# Editing a minibinder against a Pseudomonas DUF3592 protein

The starting design was an 89-residue minibinder that laid its third strand alongside a strand of its target, a DUF3592 domain-containing protein from Pseudomonas. All structures and outcomes here were computed predictions, not experimental measurements.

Target: MSDAWKIIGFLLVAAASIYYARVHTEIEQDWPRTQAVVTGMKVTSSKDRRDRREYTATLLYSYEANGTHHSAVNLSTPFSRESSAEDAARRYPVGTKLEIAYDPERPDRSHVVQPGFSSAIQL

Starting design: MKKKYPLKGKVAYAEKIQNYVFKFWIRDENGKELGSFVKLSEEKDREKYENAEDSSIYYFEEEVPIEGEIRKLVALFDESTGTLDFYIE

Co-folded model of the target and the binder:
């Protein structure tokens, strides 16, 4: 008896979570777009769950949204070799233009939407 | 680790978004966003003292545009405690 109630409650929470995710995904796809400029990059290292060193390219960019200035960071997927992260970072030298989408309610929130990015190179 | 810093009728917030990457927000008293900025802390920002001891403290400055004026953000990050203190001049 209590197990049936627990199952029903779980399904309702799961359904609400799925609906919430769908609504937020659709809202982000409607975010206004603007041009950002790369202002810096850095290759950083850390260790993964197996204590192996991994490297990411950290790309800084800036943009103006709603009359205010913002800067933000985009991270690559991790690489096992530092040179691979450095090669990824070199594709976006300082001054490179990017298309980004920003949250009109919180313009400090943004993500890169430029076509041609892959998950392995996406900053 | 969020912090608040009053600045002449404005409030500044900071948060560590990953190791050595910090984001700052400047808002007015009503919560209106006036700007946000990211700083990458680097080894060159580590404080050095006369006794040649390496410090756990990183000091950095950043000139940031706020309401059409260039202001200076000054920050101290203590790696040993994970704390960030900052102000805007």
């Amino acid at each position: 008896m209590s197990d049936a109630w627990k199952i029903i409650g779980f399904l309702l929470v799961a359904a609400a979570s799925i609906y919430y995710a769908r609504v937020h995904t659709e809202i982000e796809q409607d975010w206004p777009r603007t041009q950002a400029v790369v202002t810096g990059m850095k290759v950083t290292s850390s260790k993964d769950r197996r204590d192996r060193r991994e490297y990411t390219a950290t790309l800084l960019y800036s943009y103006e949204a709603n009359g205010t200035h913002h800067s933000a960071v985009n991270l690559s997927t991790p690489f096992s070799r530092e040179s691979s992260a450095e090669d990824a970072a070199r594709r976006y030298p300082v001054g490179t233009k990017l298309e980004i989408a920003y949250d009109p309610e919180r313009p400090d929130r943004s993500h890169v939407v430029q076509p041609g990015f892959s998950s392995a190179i996406q900053l | 680790m969020k912090k608040k810093y009053p600045l002449k009728g404005k409030v500044a917030y900071a948060e560590k978004i990953q190791n050595y990457v910090f984001k700052f927000w400047i808002r007015d008293e009503n919560g209106k966003e006036l700007g946000s900025f990211v700083k990458l802390s680097e080894e060159k920002d580590r404080e050095k003292y006369e006794n040649a001891e390496d410090s756990s403290i990183y000091y950095f400055e950043e000139e940031v545009p706020i309401e059409g004026e260039i202001r200076k953000l000054v920050a101290l990050f203590d790696e040993s405690t994970g704390t960030l203190d900052f102000y805007i001049e």

Binder S36 paired its backbone with target H69 and S71 and hydrogen-bonded to target H70. Further along, binder V38 rested against target L60, S71, A72 and V73, and binder L40 against target K42, T58 and L60. From the second strand, binder K23 and W25 hydrogen-bonded to target D108. Each candidate was made by editing the incumbent, the best binder so far, and was compared with it.

## L34P+S36T

Predicted affinity fell with L34P+S36T. Binder L34 had only grazed target T68 and H69, while binder S36 paired the strands. The candidate could not be placed reliably. Proline lacks a backbone NH and may have disturbed the strand, though neither edit was tested alone.

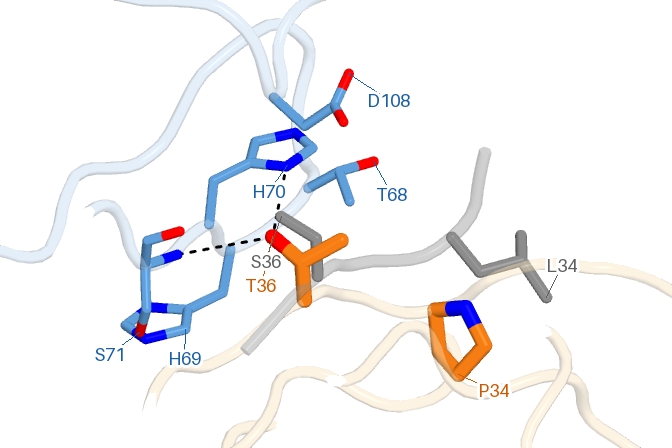
L34P+S36T near target H69, H70 and S71, with old side chains gray, new ones orange and target residues blue. In every panel, a dashed line is a polar contact in that particular model; the text counts only contacts that most of the models share.

## G35Q+S36H+V38W

G35Q+S36H+V38W was expected to be a much weaker binder. Three compact residues along target T68 to V73 all grew larger, and no dependable binding mode emerged. The added bulk may have kept the two backbones from approaching closely enough to pair.

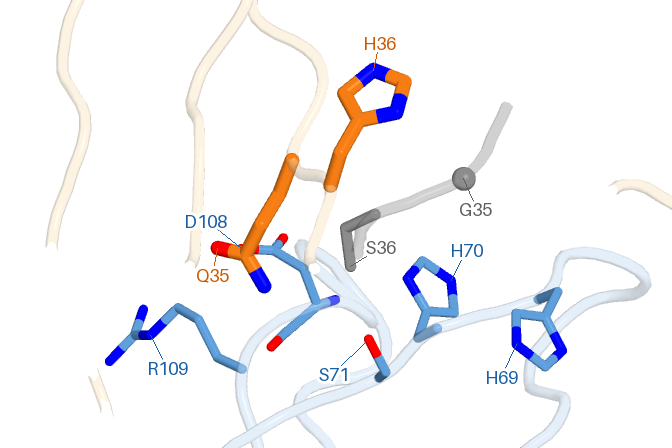
G35Q+S36H overlaid on the incumbent's pose, beside target H69, H70, S71 and D108.

## K23I+S36L+P65N

With K23I+S36L+P65N, predicted affinity fell sharply. Binder K23 had bonded to the backbone of target D108, binder S36 to target H70, and binder P65 had leaned on target H69. The new placement was uncertain, but isoleucine and leucine side chains cannot form hydrogen bonds, a plausible cost at these polar sites.

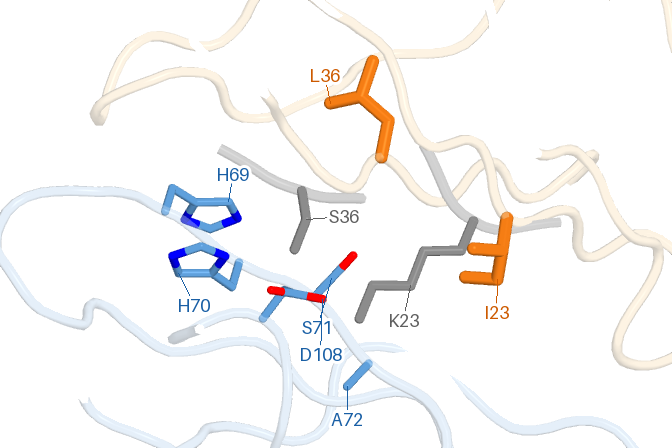
K23I+S36L superimposed on the incumbent's pose, near target H70, S71 and D108.

## K23V+S36L+F37H

K23V+S36L+F37H also brought a large fall in predicted affinity. Hydrocarbon side chains again replaced the binder's polar partners for target D108 and H70, which may explain why the complex was poorly defined. Binder F37 had made only slight contact with target S71, leaving the histidine's part unclear.

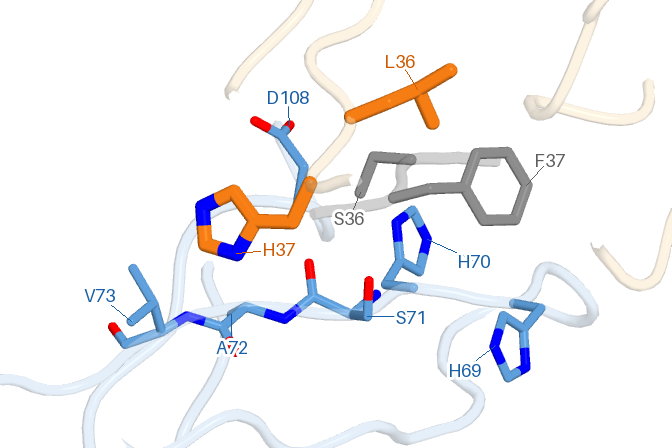
S36L+F37H overlaid on the incumbent's pose, along target H69 to V73.

## L34P+F37S

A much weaker binder was predicted for L34P+F37S. The old residues had merely brushed target T68, H69 and S71, so lost contacts hardly explained the lack of a reliable pose. Proline and serine suit strands less well than leucine and phenylalanine, and the binder's own structure may have suffered.

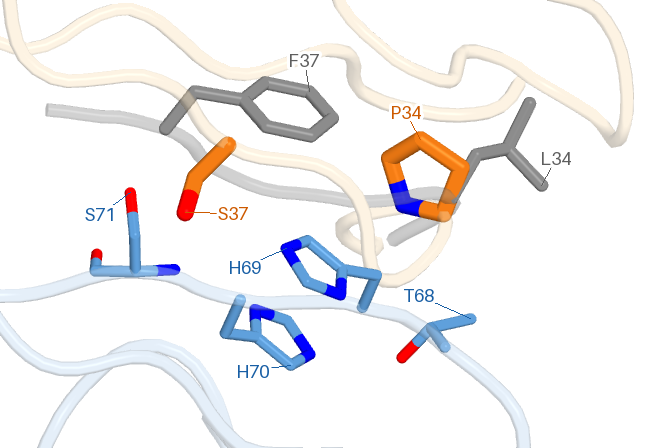
L34P+F37S set on the incumbent's pose, next to target T68 to S71.

## K16R+S36T+T83E

Predicted affinity rose with K16R+S36T+T83E, which became the incumbent. Binder T36 kept the strand pairing and the bond to target H70 and, with one more methyl group than serine, also touched target D108. Binder positions 16 and 83 had no persistent target contact before or after. The extra packing may have helped, but no edit could be credited separately.

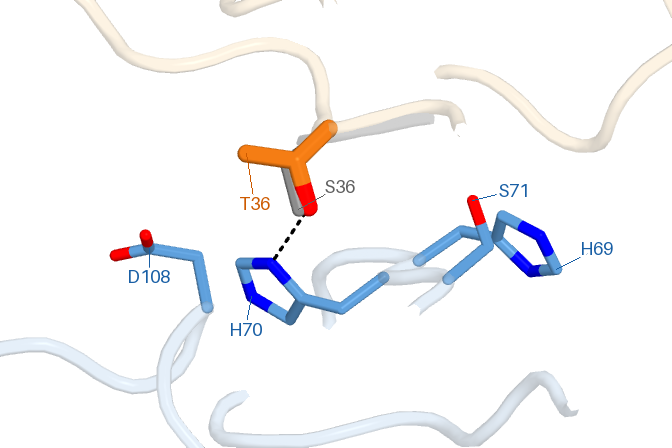
S36T beside target H69, H70, S71 and D108.

## G35L+V38Y

G35L+V38Y sent predicted affinity steeply down. Binder G35 had skimmed target T68 and H69, and binder V38 had fitted against target L60, S71 and A72. As with the earlier enlargement of both positions, no trustworthy pose resulted, suggesting crowding along the paired strand.

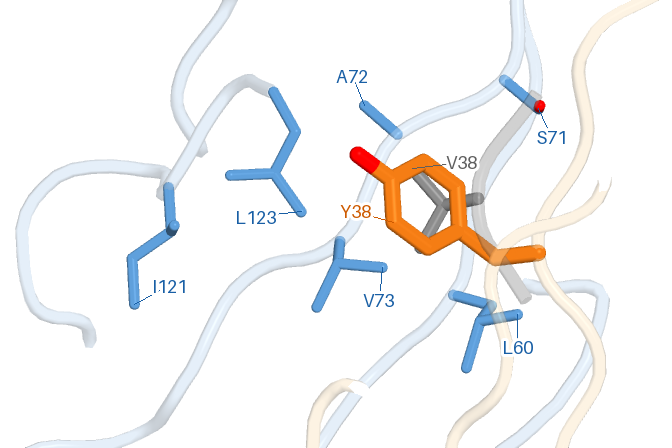
V38Y among target L60, S71, A72, V73, I121 and L123.

## P6K+A14D+S56N

P6K+A14D+S56N was expected to be a much stronger binder, and all three edits were carried forward. Only binder D14 gained a lasting contact, against target I121, but the whole binder shifted. Its R16 now lay against target L75 and hydrogen-bonded to target S119, and its I17 reached target T44.

Binder V21 and F37 left target V73 and H69, respectively, and binder K23 lost its bond to the target D108 backbone, though those side chains were salt-bridged. The gain plausibly came from closer engagement of the binder loop carrying R16 and I17.

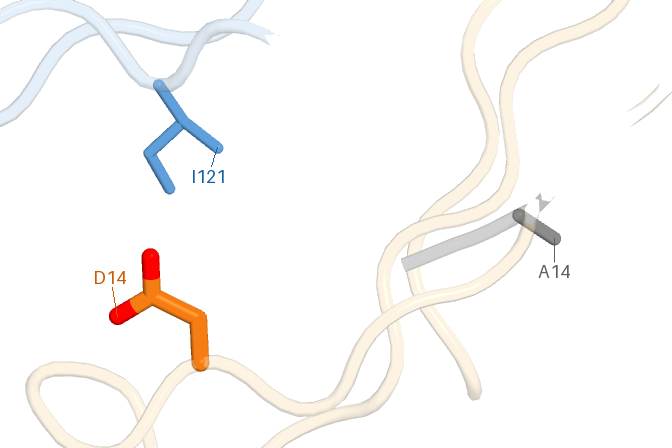
A14D near target I121, with the old binder laid onto the new pose.

## N19W+K23R+V38Y

Predicted affinity fell for N19W+K23R+V38Y. Binder W19 traded a hydrogen bond to target K42 for packing, and binder R23 kept the salt bridge to target D108. Binder Y38 bonded to the backbone of target I121 and L123 but gave up valine's contact with target L60, while binder T36 came away from target D108. The added hydrogen bonds apparently did not compensate for the altered fit.

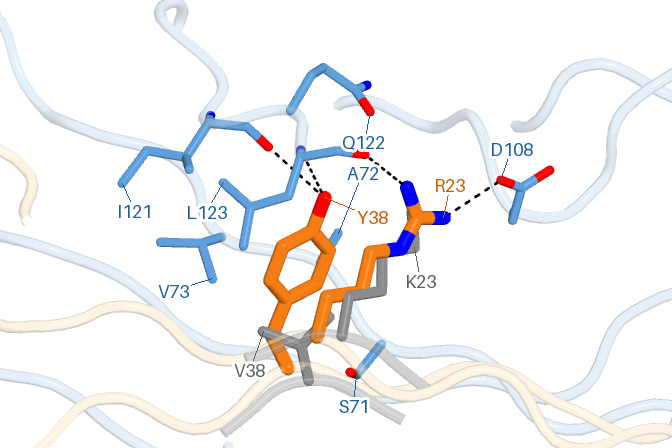
K23R+V38Y with target S71, V73, D108, I121 and L123.

## D14T+K23R+L34I

D14T+K23R+L34I was predicted to bind far more weakly. Binder T14 still touched target I121, and binder I34 stayed peripheral. This time binder R23 bonded to the backbone of target S71 and D108 without forming the salt bridge, and binder N19 lost its bond to target K42. Losing the charge pair may have contributed.

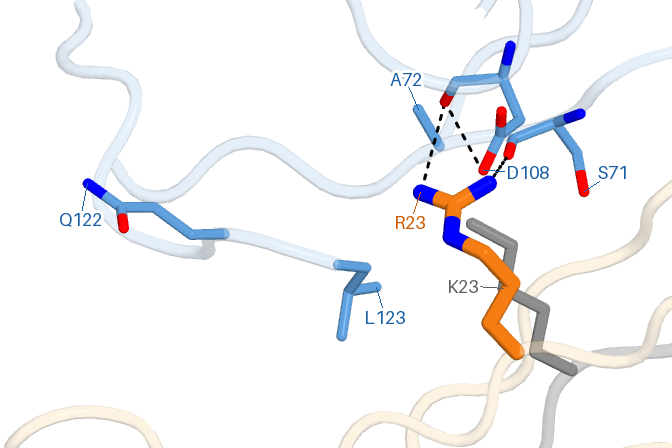
K23R near target S71, D108 and L123.

## A12L+I17E

A large drop in predicted affinity followed A12L+I17E. Binder I17 had nestled among target T44, T58, L75 and I121. Glutamate hydrogen-bonded to target T58 but lost target T44 and L75. Putting a charge on this uncharged patch probably cost more than binder L12 gained by closer contact with target L123.

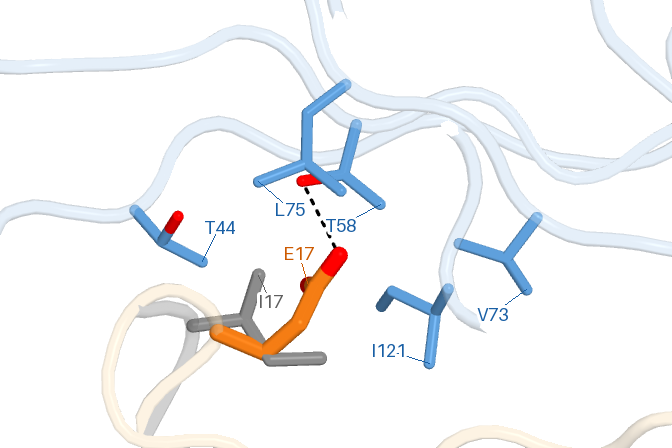
I17E among target T44, T58, L75 and I121.

## I17H+L34K

I17H+L34K was likewise expected to be a far weaker binder. Binder H17 touched target T58, V73 and I121 but again lost target T44 and L75, and binder R16 lost its bond to target S119. Binder position 34 stayed at the margin, so the likelier cause was a flat, polar ring fitting worse than branched isoleucine.

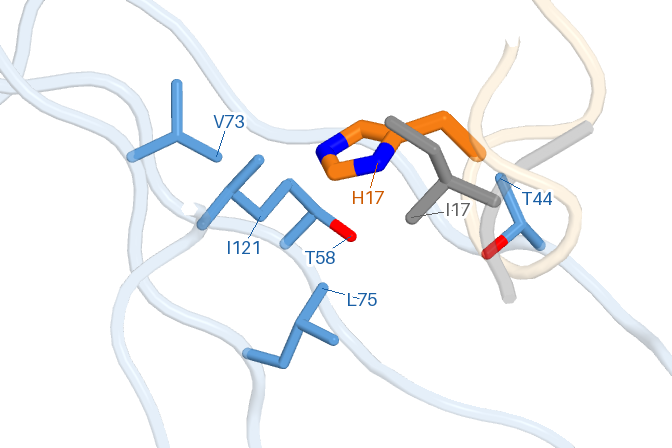
I17H with target T44, T58, V73, L75 and I121.

## R16L+I17T+E33K

Predicted affinity fell heavily with R16L+I17T+E33K. Binder L16 stayed against target L75 but lost the bond to target S119, and the smaller binder T17 no longer reached target I121. E33K removed a negative charge near target D108, but any benefit was seemingly outweighed by the losses in the loop.

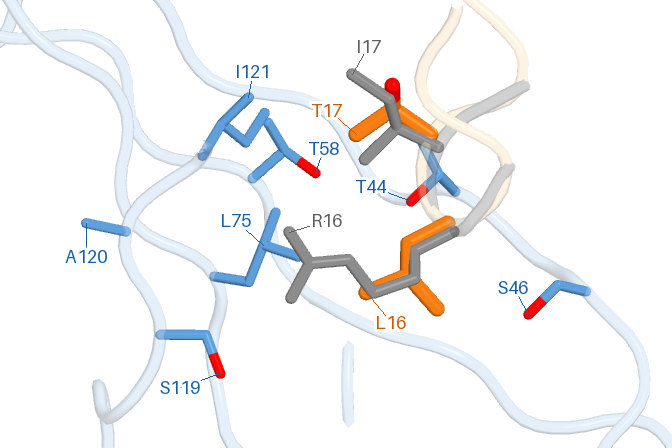
R16L+I17T near target T44, T58, L75, S119 and I121.

## N19L+T36S

N19L+T36S raised predicted affinity and became the incumbent. Binder L19 replaced a hydrogen bond to target K42 with packing, which lysine's long hydrocarbon stem can support. The restored binder S36 gave up contact with target D108 but paired with the backbone of target S71 as well as H69.

Binder R16 gained a backbone hydrogen bond with target S46, binder K23 regained the target D108 backbone, and binder V38 met target V73. The interface seemed better seated, though either edit could have been responsible.

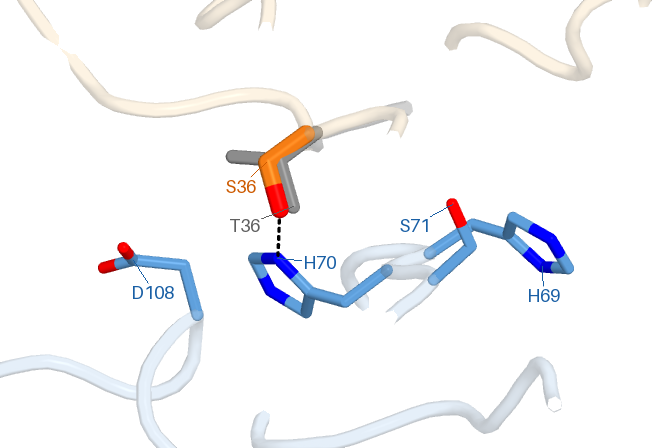
T36S alongside target H69, H70, S71 and D108.

## A12T+E15R+E33A

Predicted affinity was essentially unchanged by A12T+E15R+E33A, so the incumbent stayed. E33A removed a like charge near target D108 but also the contact with target H70. Binder T12 settled against target L123 as binder K10 left it, and binder position 15 still only grazed target S46. Small gains and losses may have cancelled.

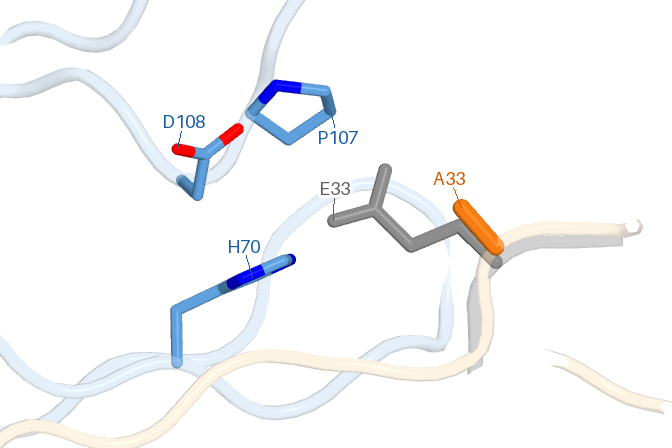
E33A near target H70, P107 and D108.

## D14V+Q18H+W25H

D14V+Q18H+W25H was expected to be a much weaker binder. The pose moved, and binder V14 had no lasting contact. Binder position 18 swapped target S46 for target L75 and L123, and binder H25 touched target D108 without tryptophan's hydrogen bond. Binder R16 lost target S46 and L75, suggesting that displacement of its loop contributed.

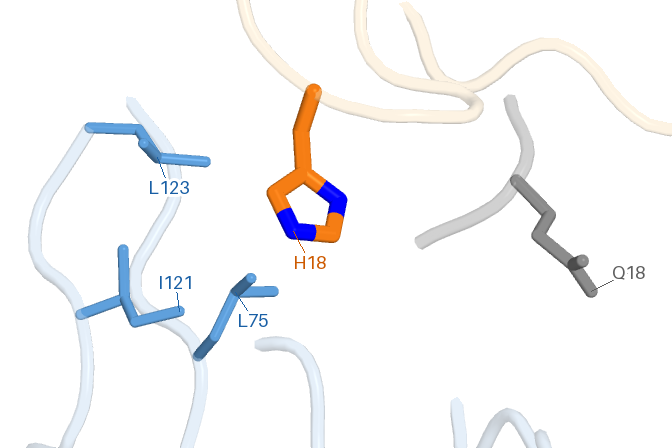
Q18H near target L75, I121 and L123, with the old binder laid onto the new pose.

## The best design and what the target favored

The best design was the N19L+T36S candidate, predicted to bind far more strongly than the start and modelled with a confident interface. It carried P6K+A14D+K16R+N19L+S56N+T83E, with position 36 back to serine.

Final design: MKKKYKLKGKVAYDERIQLYVFKFWIRDENGKELGSFVKLSEEKDREKYENAEDSNIYYFEEEVPIEGEIRKLVALFDESTGELDFYIE

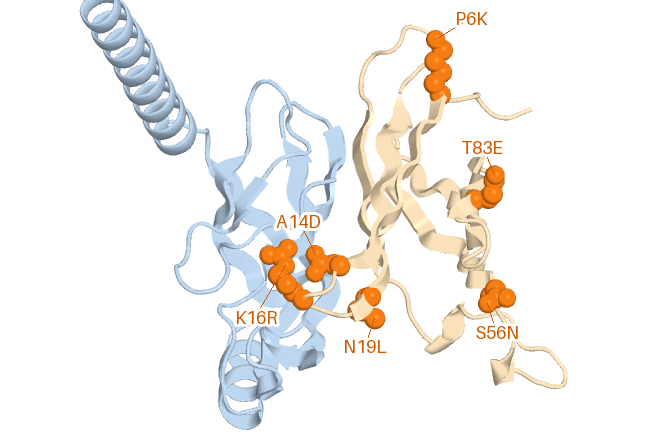
The final complex, with the target pale blue, the binder pale orange and side chains differing from the start as orange spheres.

Because edits always came in groups, preferences at single positions remained inferences. The predictions favored a binder strand paired closely with target H69 to S71, with a small hydroxyl side chain at binder position 36 for target H70 and a compact valine at 38. Binder K23 and W25 supplied charge and hydrogen bonds for target D108.

They also favored a binder loop with arginine at 16, long enough to lie on target L75 and bond to target S119, and hydrophobic isoleucine at 17 against target T44, T58 and L75. Aspartate at binder position 14 and leucine at 19, the latter against target K42, each accompanied a predicted gain.

The binder changes to avoid, on these predictions, were proline at 34, bulk at 35 and 36, aromatic rings at 38, polar or charged residues at 17, and hydrophobic replacements for R16 or K23.